Engineer: This site mixes short helices with loops rich in proline and glycine, so a binder has to deal with polar backbone, small nonpolar surfaces and charged arginines all at once. It belongs to a bacterial protein containing the DNA-binding domain of methylated-DNA-[protein]-cysteine S-methyltransferase.

The target sequence is: MNFYERVYELVRRIPAGKCASYGQLALMLGNPRASRAVGYAMRACRTPGVPCHRVVRADGSTTPAFGPGVQRAMLEAEGVPFTADGRVELGGCRWDGA

The starting nanobody is: QVQLVESGGGLVQAGGSLRLSCAASGYTSSILAMGWFRQAPGKEREGVAAMLFKGDKKLYADSVKGRFTISRDKGKNTVYLQMDSLKPEDTATYYCAAMTEEYPGGHFDQWGQGTQVTVSS

Predicted structure:
């Protein structure tokens, strides 16, 4: 299984209402320096059922790559809390890797 | 297997209006969201407007709020972008895109070919 496929299988395990950071996923894949490569894999994803919107930056910020406000709207619909400045409140929703 | 066909682009004077249309066909019941993106030469592609079909939630980039309106016709699987008070900086190729439940959540995975919008001063 190549690196991109490993990323997608890992992200698929993130439940609704939970989030992971790119760095967290890189660490879980055995290469903590691979956060940028995880990001590239997420942008290239064509695999069904991979909840890419549940992956955020370490500071809780979302990306405009999903369109304007789309990632936030999807996360809020899943019950993910946001701070007043528009960041995911990771203390309330960080995925524990199980 | 969703196909997207855009129409409605063209040349317009600053202050004018255009209405873009995007017709979806194929497995349209799998569509979770549709949106419009644009790319000007030498710039990165940016999201302009999106509609999440659950709850009919409409989302806009700050640069177009109050000027652009996204809407849909559920009976025709068509999404529209009404563009009013157009400015030269709105000049770009506009792409329709769809997010389907069969592909990555949160990513627009189906794309149209694009339609050119040119706003002259």
């Amino acid at each position: 299984m190549n690196f991109y496929e490993r990323v997608y299988e890992l992200v698929r395990r993130i439940p609704a209402g939970k989030c992971a950071s790119y760095g967290q996923l890189a660490l879980m894949l055995g290469n903590p320096r691979a956060s940028r490569a995880v990001g590239y894999a997420m942008r290239a994803c064509r695999t069904p059922g991979v909840p890419c919107h549940r992956v955020v930056r370490a500071d809780g910020s979302t990306t405009p790559a999903f369109g304007p406000g789309v990632q936030r709207a999807m996360l809020e619909a899943e019950g993910v809390p946001f701070t007043a400045d528009g960041r995911v409140e990771l203390g309330g929703c960080r995925w524990d890797g199980a | 297997q969703v196909q997207l066909v855009e129409s409605g682009g063209g040349l317009v004077q600053a202050g004018g209006s255009l209405r873009l249309s995007c017709a979806a066909s194929g497995y349209t019941s799998s569509i979770l969201a549709m949106g419009w993106f644009r790319q000007a030469p030498g710039k990165e592609r940016e999201g302009v407007a999106a509609m999440l079909f659950k709850g009919d939630k409409k989302l806009y980039a700050d640069s177009v709020k109050g000027r652009f309106t996204i809407s849909r016709d559920k009976g025709k699987n068509t999404v529209y972008l009404q563009m009013d008070s157009l400015k030269p900086e709105d000049t770009a190729t506009y792409y329709c895109a769809a997010m389907t439940e069969e592909y990555p959540g949160g990513h627009f995975d189906q794309w149209g070919q694009g339609t050119q919008v040119t706003v002259s001063s």

Numbering runs sequentially along each chain, with no antibody scheme. What holds the two together?

Analyst: All structures and binding effects here are computed from modelled interfaces, and none is measured. In the binder's CDR3, Gly105 makes backbone hydrogen bonds with target Val50, Cys52 and His53, while Met99 meets target Met74. In CDR2, Leu52 and Lys57 lie against target Ala73, and Leu59 against Val70. Framework Phe37 covers target Gly67.

Engineer: Edits are always to the binder, and each step is compared with the running best, initially this design. What comes of Leu52 to Ile in CDR2, with Tyr103 to Trp and Gly106 to Pro in CDR3?

Analyst: The variant is predicted to bind much more weakly. Leu52 originally meets target Ala73, Tyr103 meets Arg46, and Gly106 skims His53, Phe66 and Met74, but now there is no reliable placement. Proline may restrict a bend that glycine allows, though the edits cannot be separated.

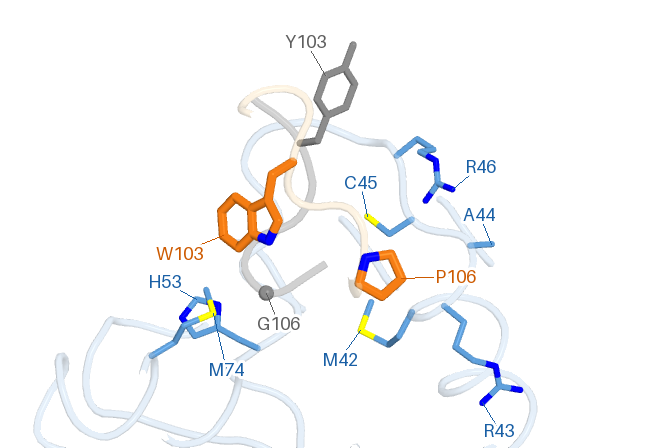
Tyr103 to Trp and Gly106 to Pro near target Arg46, His53 and Met74, with old side chains gray, new ones orange and target residues blue. These views use one predicted model apiece and draw its polar contacts as dashes; the discussion ignores those that don't recur across predictions.

Engineer: What about Glu101 to Ser, Pro104 to Gly and His107 to Leu, all in CDR3?

Analyst: Together they are predicted to be neutral, so the running best stays. Ser101 grazes target Pro48, and Gly104 only brushes Cys45, which proline covers. Leu107 keeps target Arg43 and adds Phe66, but lacks histidine's hydrogen bond to the Met42 backbone. Binder Gly105 also loses its bond to His53, so gains and losses may cancel.

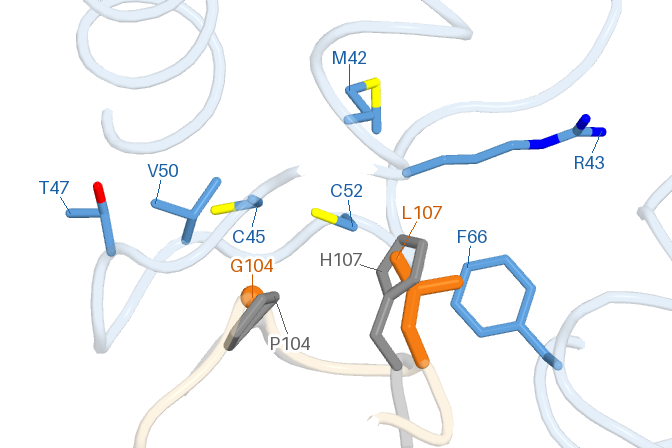
His107 to Leu and Pro104 to Gly with target Met42, Arg43, Cys45 and Phe66.

Engineer: And Leu52 to Gln with Gly105 to Pro?

Analyst: That pair is computed to be strongly unfavorable, and no dependable complex emerges. Proline has no backbone NH, which could disrupt the pairing of Gly105 with target Val50, Cys52 and His53. Glutamine also puts a polar group where leucine meets target Ala73.

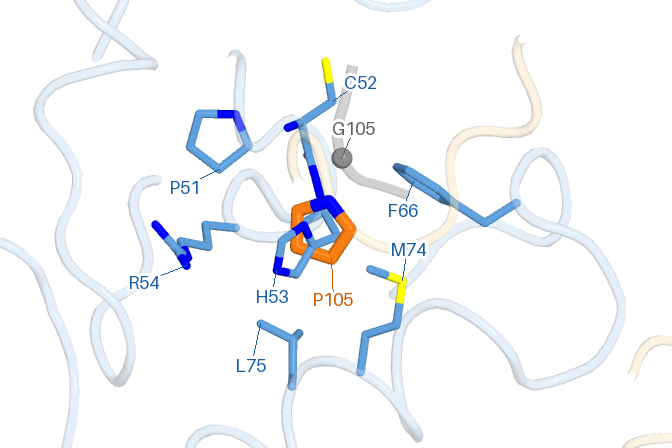
Gly105 to Pro, laid onto the earlier design's pose, beside target Pro51, Cys52 and His53.

Engineer: Suppose the edits are Leu52 to Val, Tyr103 to Trp and Gly105 to Val.

Analyst: Weaker binding is predicted. The placement is too uncertain to say what replaces the old contacts with target Ala73, Arg46 and the backbone around Cys52. Valine branches right beside the main chain, which might hinder pairing at binder position 105, but either companion edit could be responsible.

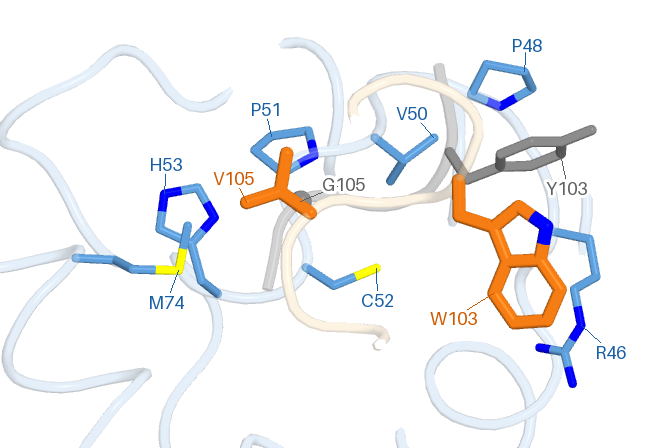
Gly105 to Val and Tyr103 to Trp near target Arg46, Val50, Cys52 and His53.

Engineer: How does Leu52 to Gln fare alongside Glu101 to Arg?

Analyst: It is predicted to be highly deleterious, again without a trustworthy arrangement. Binder Glu101 has no steady contact to lose, although reversing its charge near an arginine-bearing site could matter. Every step so far that replaces binder Leu52 unsettles the complex, which suggests its fit against the target helix counts.

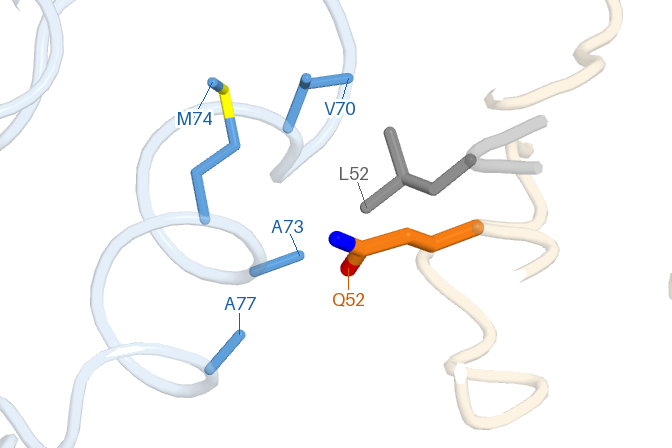
Leu52 to Gln beside target Val70, Ala73, Met74 and Ala77.

Engineer: What happens with Gly55 to Arg in CDR2, plus Glu102 to Gln and Phe108 to Trp in CDR3?

Analyst: This design is predicted to bind more tightly and becomes the running best, with all three edits. Phe108 simply rests against target Phe66, whereas Trp108 hydrogen-bonds to its backbone, plausibly through the indole NH that phenylalanine lacks. Arg55 finds no steady partner and Gln102 stays peripheral. Binder Tyr103 gains target Pro48, and His107 trades Arg43 for Cys45. The new bond is an attractive explanation, but it is not isolated.

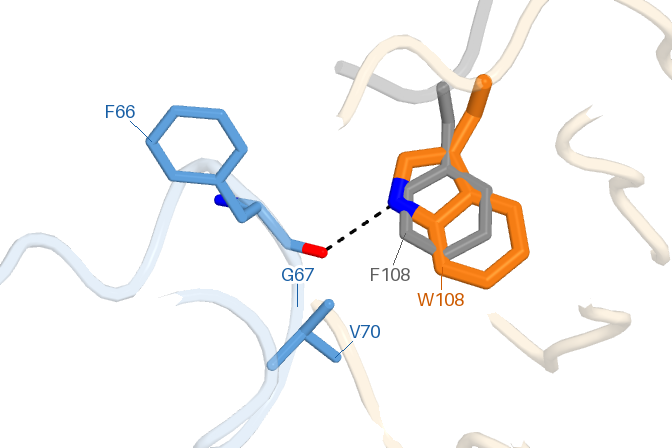
Phe108 to Trp with target Phe66, Gly67 and Val70.

Engineer: From there, what of Leu59 to Arg in CDR2, with Gly106 to Asn and His107 to Tyr?

Analyst: The set is computed to be very unfavorable and yields no credible docking. Arginine brings charge to where Leu59 meets nonpolar target Val70. The other edits add bulk, at Gly106 beside target Phe66 and Met74 and at His107 against Cys45 and Cys52, so crowding is also possible.

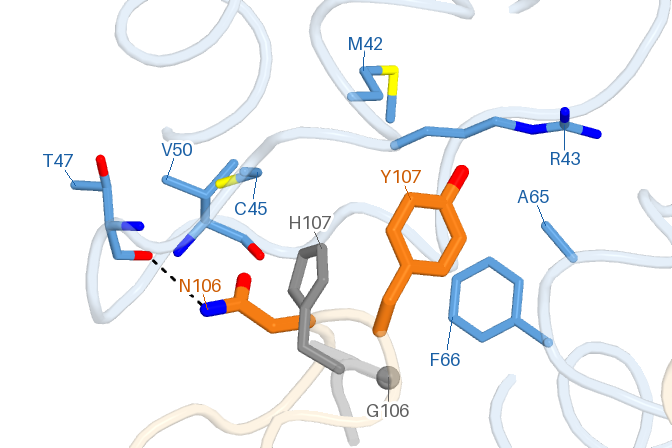
His107 to Tyr and Gly106 to Asn near target Met42, Cys45 and Phe66.

Engineer: Take Met99 to Ile, Pro104 to His and His107 to Met, within CDR3.

Analyst: They are predicted to be deleterious. Ile99 loses methionine's contact with target Met74, perhaps through shorter reach. Met107 retains target Cys52 but not Cys45, and His104, like proline, makes only glancing contact. Binder Trp108 settles against target Phe66, but Tyr103 leaves Thr47.

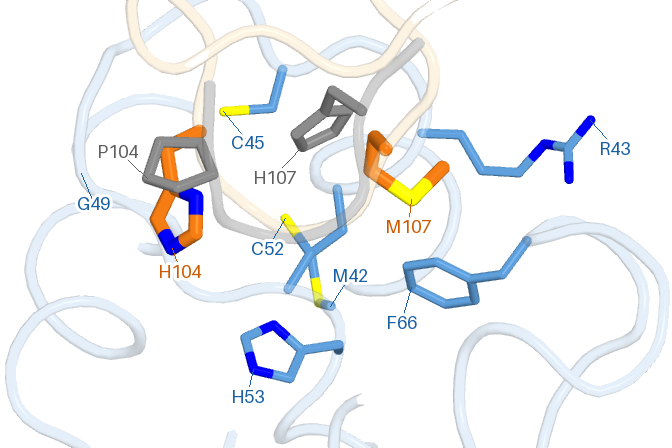
His107 to Met and Pro104 to His with target Cys45, Gly49 and Cys52.

Engineer: What do Gln102 to Tyr, Tyr103 to Trp and His107 to Phe do?

Analyst: The nanobody is predicted to bind more weakly. Trp103 still covers target Arg46, Thr47 and Pro48, but lacks tyrosine's hydrogen bond to the Arg46 backbone. Phe107 shifts from target Cys45 and Cys52 to Arg46, and Tyr102 only skims Pro48. The added aromatic bulk seems to gain little.

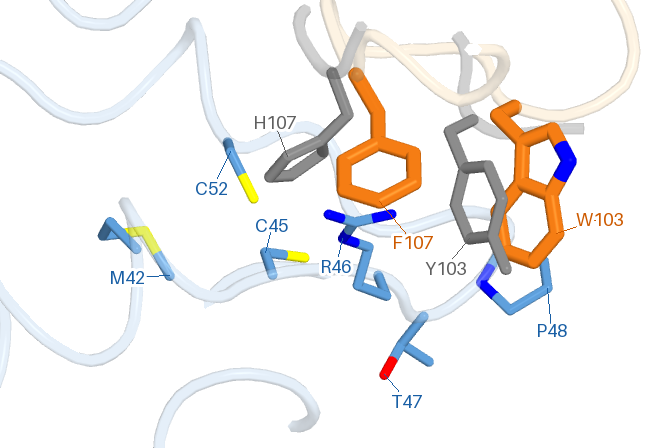
Tyr103 to Trp and His107 to Phe near target Arg46, Thr47, Pro48 and Cys52.

Engineer: How about Leu59 to Met, Tyr103 to Phe and Pro104 to His?

Analyst: The predicted effect is neutral, and none is kept. Met59 extends beyond target Val70 to Pro68, Gly69 and Ala73. Meanwhile Phe103, with no hydroxyl, loses the bond to Arg46, His104 only grazes Val50, and binder Gly105 loses its bond to Cys52. Broader CDR2 contact may offset a looser CDR3.

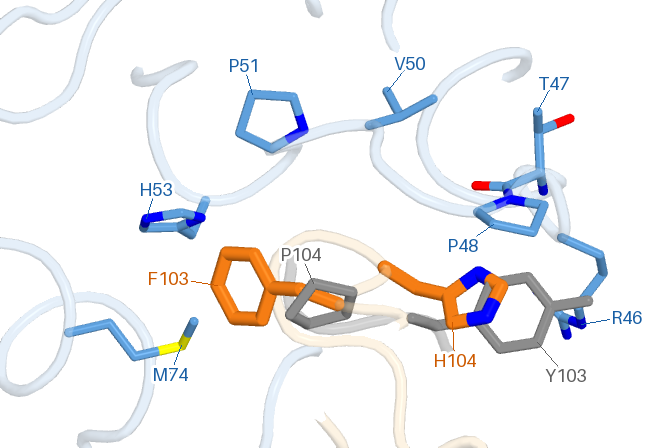
Tyr103 to Phe and Pro104 to His with target Arg46, Pro48 and Val50.

Engineer: And Ala50 to Val in CDR2, with Gly105 to Arg?

Analyst: Predicted binding is essentially unchanged, so the running best stands. Binder Val50 meets target Val70 more fully than alanine does. Arg105 leans on target His53 and pairs with the backbone of Val50 and Cys52, so this position can apparently hold a long side chain. Binder Pro104 gains contact with target Cys45 through Thr47, while Tyr103 and His107 lose some of theirs.

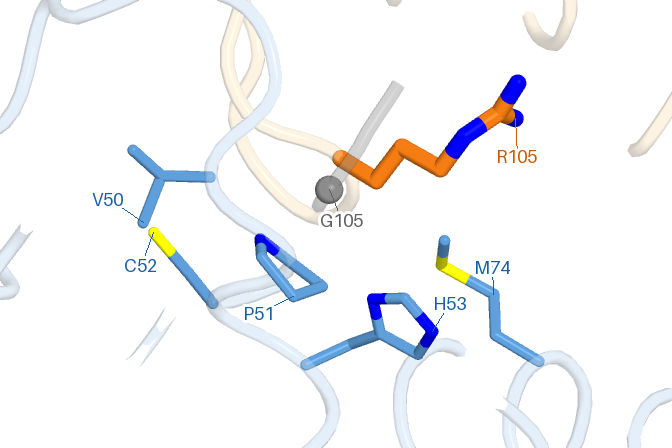
Gly105 to Arg beside target Val50, Cys52 and His53.

Engineer: What follows from Pro104 to Gly, Gly105 to Leu and His107 to Val?

Analyst: Much tighter binding is predicted, and this becomes the running best. Leu105 keeps glycine's backbone bonds to target Cys52 and His53, adds Val50, and lays its side chain across Gly49, Val50, Pro51 and His53. Gly104, which has the NH that proline lacks, bonds with the backbone of target Cys45 and Thr47. Val107 stays against Cys52, and binder Ala50 gains target Pro68. Gly104 formed no such bonds in the earlier neutral step, so these edits may cooperate.

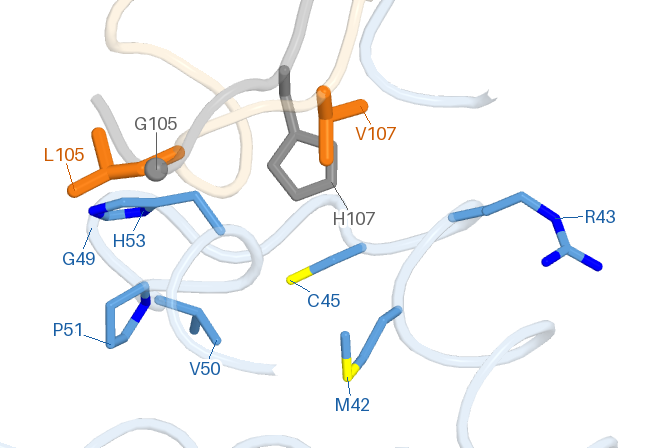
Gly105 to Leu and His107 to Val with target Cys45, Val50, Pro51 and His53.

Engineer: On that design, consider Gln102 to Leu, Leu105 to Trp and Val107 to Trp.

Analyst: These are computed to be strongly unfavorable. Trp105 still touches target Pro51 and His53 but loses the backbone bonds to Cys52 and His53. Trp107 bonds to the target Cys45 backbone as binder Gly104 lets go of it, and Leu102 remains marginal. The large rings probably push the loop out of alignment.

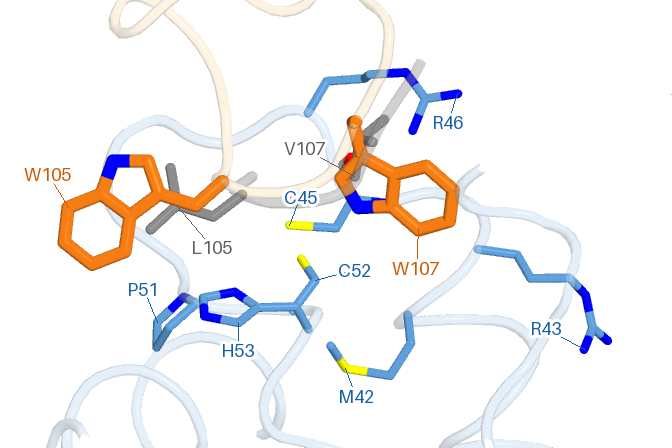
Leu105 to Trp and Val107 to Trp near target Cys45, Pro51, Cys52 and His53.

Engineer: What about Met99 to Ala and Gly104 to Leu?

Analyst: The pair is predicted to bind far more weakly. Ala99 falls short of target Met74. Leu104 gives up glycine's bonds to Cys45 and Thr47 and occupies target Gly49, Val50 and Pro51, while binder Leu105 loses Gly49 and Val50. The neighboring leucines seem to compete for one surface.

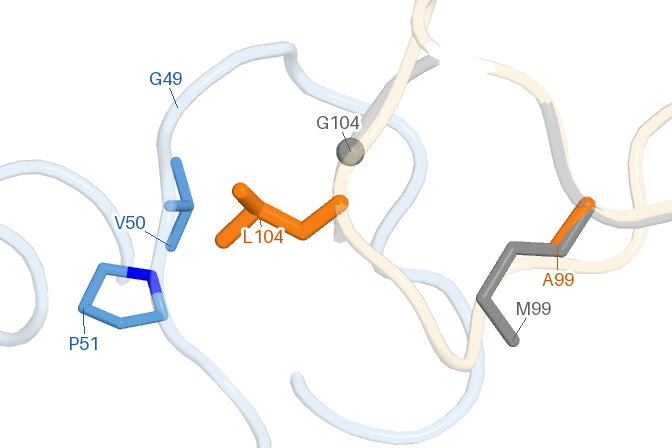
Gly104 to Leu and Met99 to Ala, with the old binder laid onto the new pose, and target Gly49, Val50 and Pro51.

Engineer: And Leu59 to Val, Tyr103 to Arg and Leu105 to Phe?

Analyst: That combination is predicted to be severely deleterious. Phe105 touches target Pro51 and His53 without leucine's backbone bonds. Arg103 replaces a hydrogen bond to target Arg46 with a nearby positive charge, likely repulsive. Val59 slides from target Val70 and Ala73 to Pro68 and Gly69.

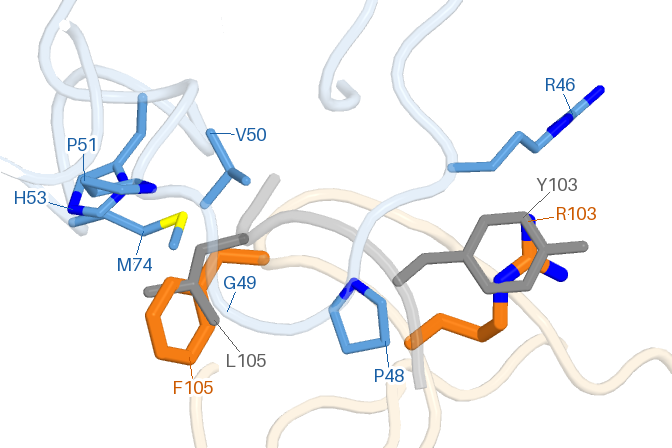
Leu105 to Phe and Tyr103 to Arg with target Arg46, Pro51 and His53.

Engineer: What is the result of Gln102 to Ala with Leu105 to Gly?

Analyst: Predicted binding becomes much weaker. Position 102 touches the target only lightly either way, but Gly105 loses both leucine's nonpolar contacts and its backbone bonds, merely brushing target Met74. Binder Gly104 also releases Cys45. Glycine pairs well in the starting loop, so leucine may be what steadies this more flexible one.

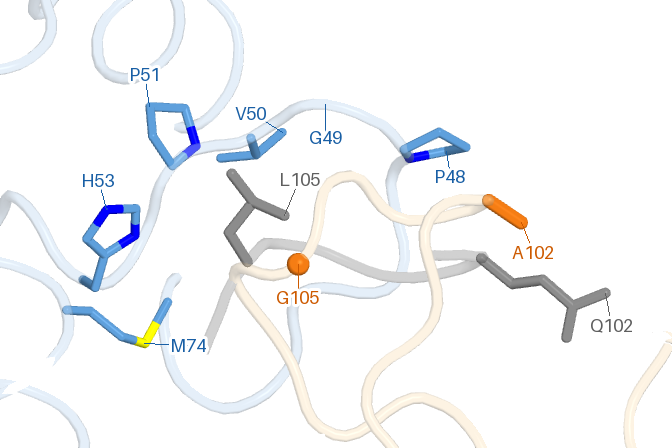
Leu105 to Gly and Gln102 to Ala near target Pro48, Val50, His53 and Met74.

Engineer: How do Leu52 to Ser, Leu59 to Ala and Tyr103 to Phe turn out?

Analyst: They are computed to be very unfavorable, leaving the binder's position unresolved. Shrinking both leucines removes nonpolar bulk facing target Val70 and Ala73, and phenylalanine cannot make tyrosine's bond to Arg46. Phe103 appears in an earlier neutral step, so suspicion leans toward CDR2.

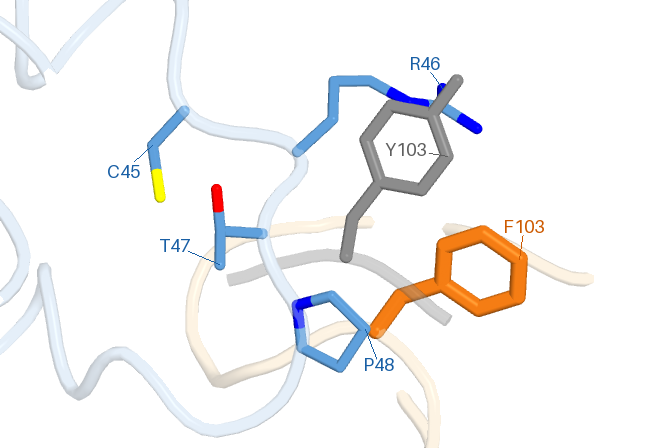
Tyr103 to Phe beside target Cys45, Arg46, Thr47 and Pro48.

Engineer: What about Lys57 to Leu in CDR2, with Tyr103 to Gly?

Analyst: The pair is predicted to be beneficial and becomes the running best. Leu57 lightly touches target Ala73, where lysine has no steady contact by this stage. Gly103 gives up tyrosine's hold on target Arg46, which binder Asp109 now meets, a suitable pairing of opposite charges. Binder Arg55 gains a hydrogen bond to the Ala73 backbone. However, binder Leu59 loses Ala73, Met99 loses Met74 and Gly104 loses its Thr47 bond, so the contacts only partly explain the gain.

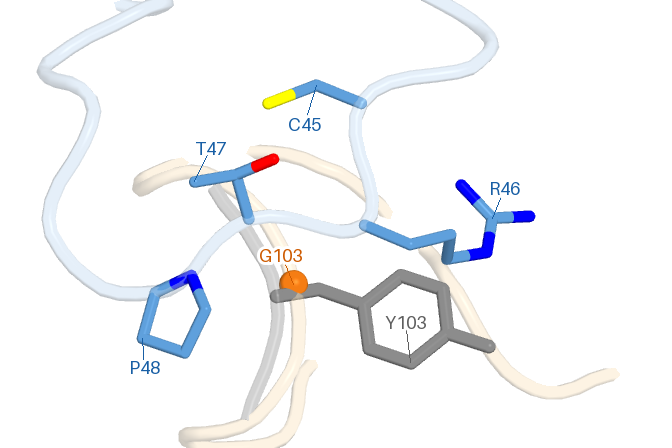
Tyr103 to Gly beside target Cys45, Arg46, Thr47 and Pro48.

Engineer: Which design is best overall?

Analyst: This last one, predicted to bind much more tightly than the start, with a confidently modelled interface. It carries Arg55, Leu57, Gln102, Gly103, Gly104, Leu105, Val107 and Trp108.

Its sequence is: QVQLVESGGGLVQAGGSLRLSCAASGYTSSILAMGWFRQAPGKEREGVAAMLFKRDLKLYADSVKGRFTISRDKGKNTVYLQMDSLKPEDTATYYCAAMTEQGGLGVWDQWGQGTQVTVSS

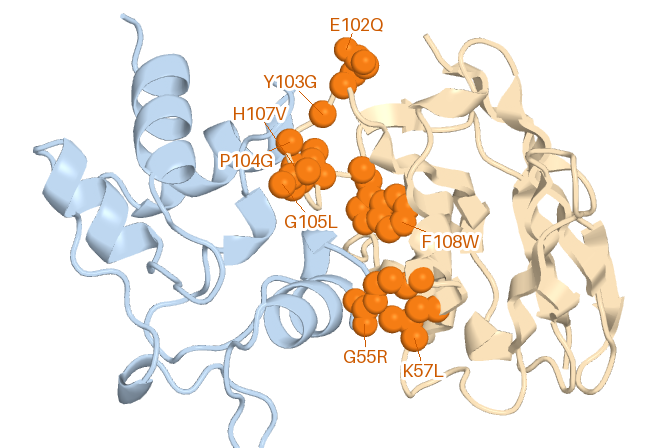
The whole final complex, with the target pale blue, the binder pale orange and side chains that differ from the start as orange spheres.

Engineer: So what does this target want from a binder?

Analyst: The predictions favor a CDR3 that pairs with the target's backbone at Cys45, Val50, Cys52 and His53. That goes with glycine at binder 104, leucine at 105 to cover the Pro51 surface, and compact valine at 107 against Cys52. Tryptophan at 108 offers target Phe66 both a ring and a hydrogen bond, and Asp109 meets Arg46, with glycine at 103. Elsewhere they favor keeping binder Phe37 and Ala50 against target Gly67 and Pro68, Leu52 and a sizable nonpolar residue at 59 near Val70, and Arg55 reaching the Ala73 backbone.

They disfavor aromatics at binder 105 or 107, proline at 105 or 106, a second leucine at 104, positive charge beside target Arg46, and replacing binder Leu52 or Met99. Because the edits always come in groups, each of these preferences is an inference.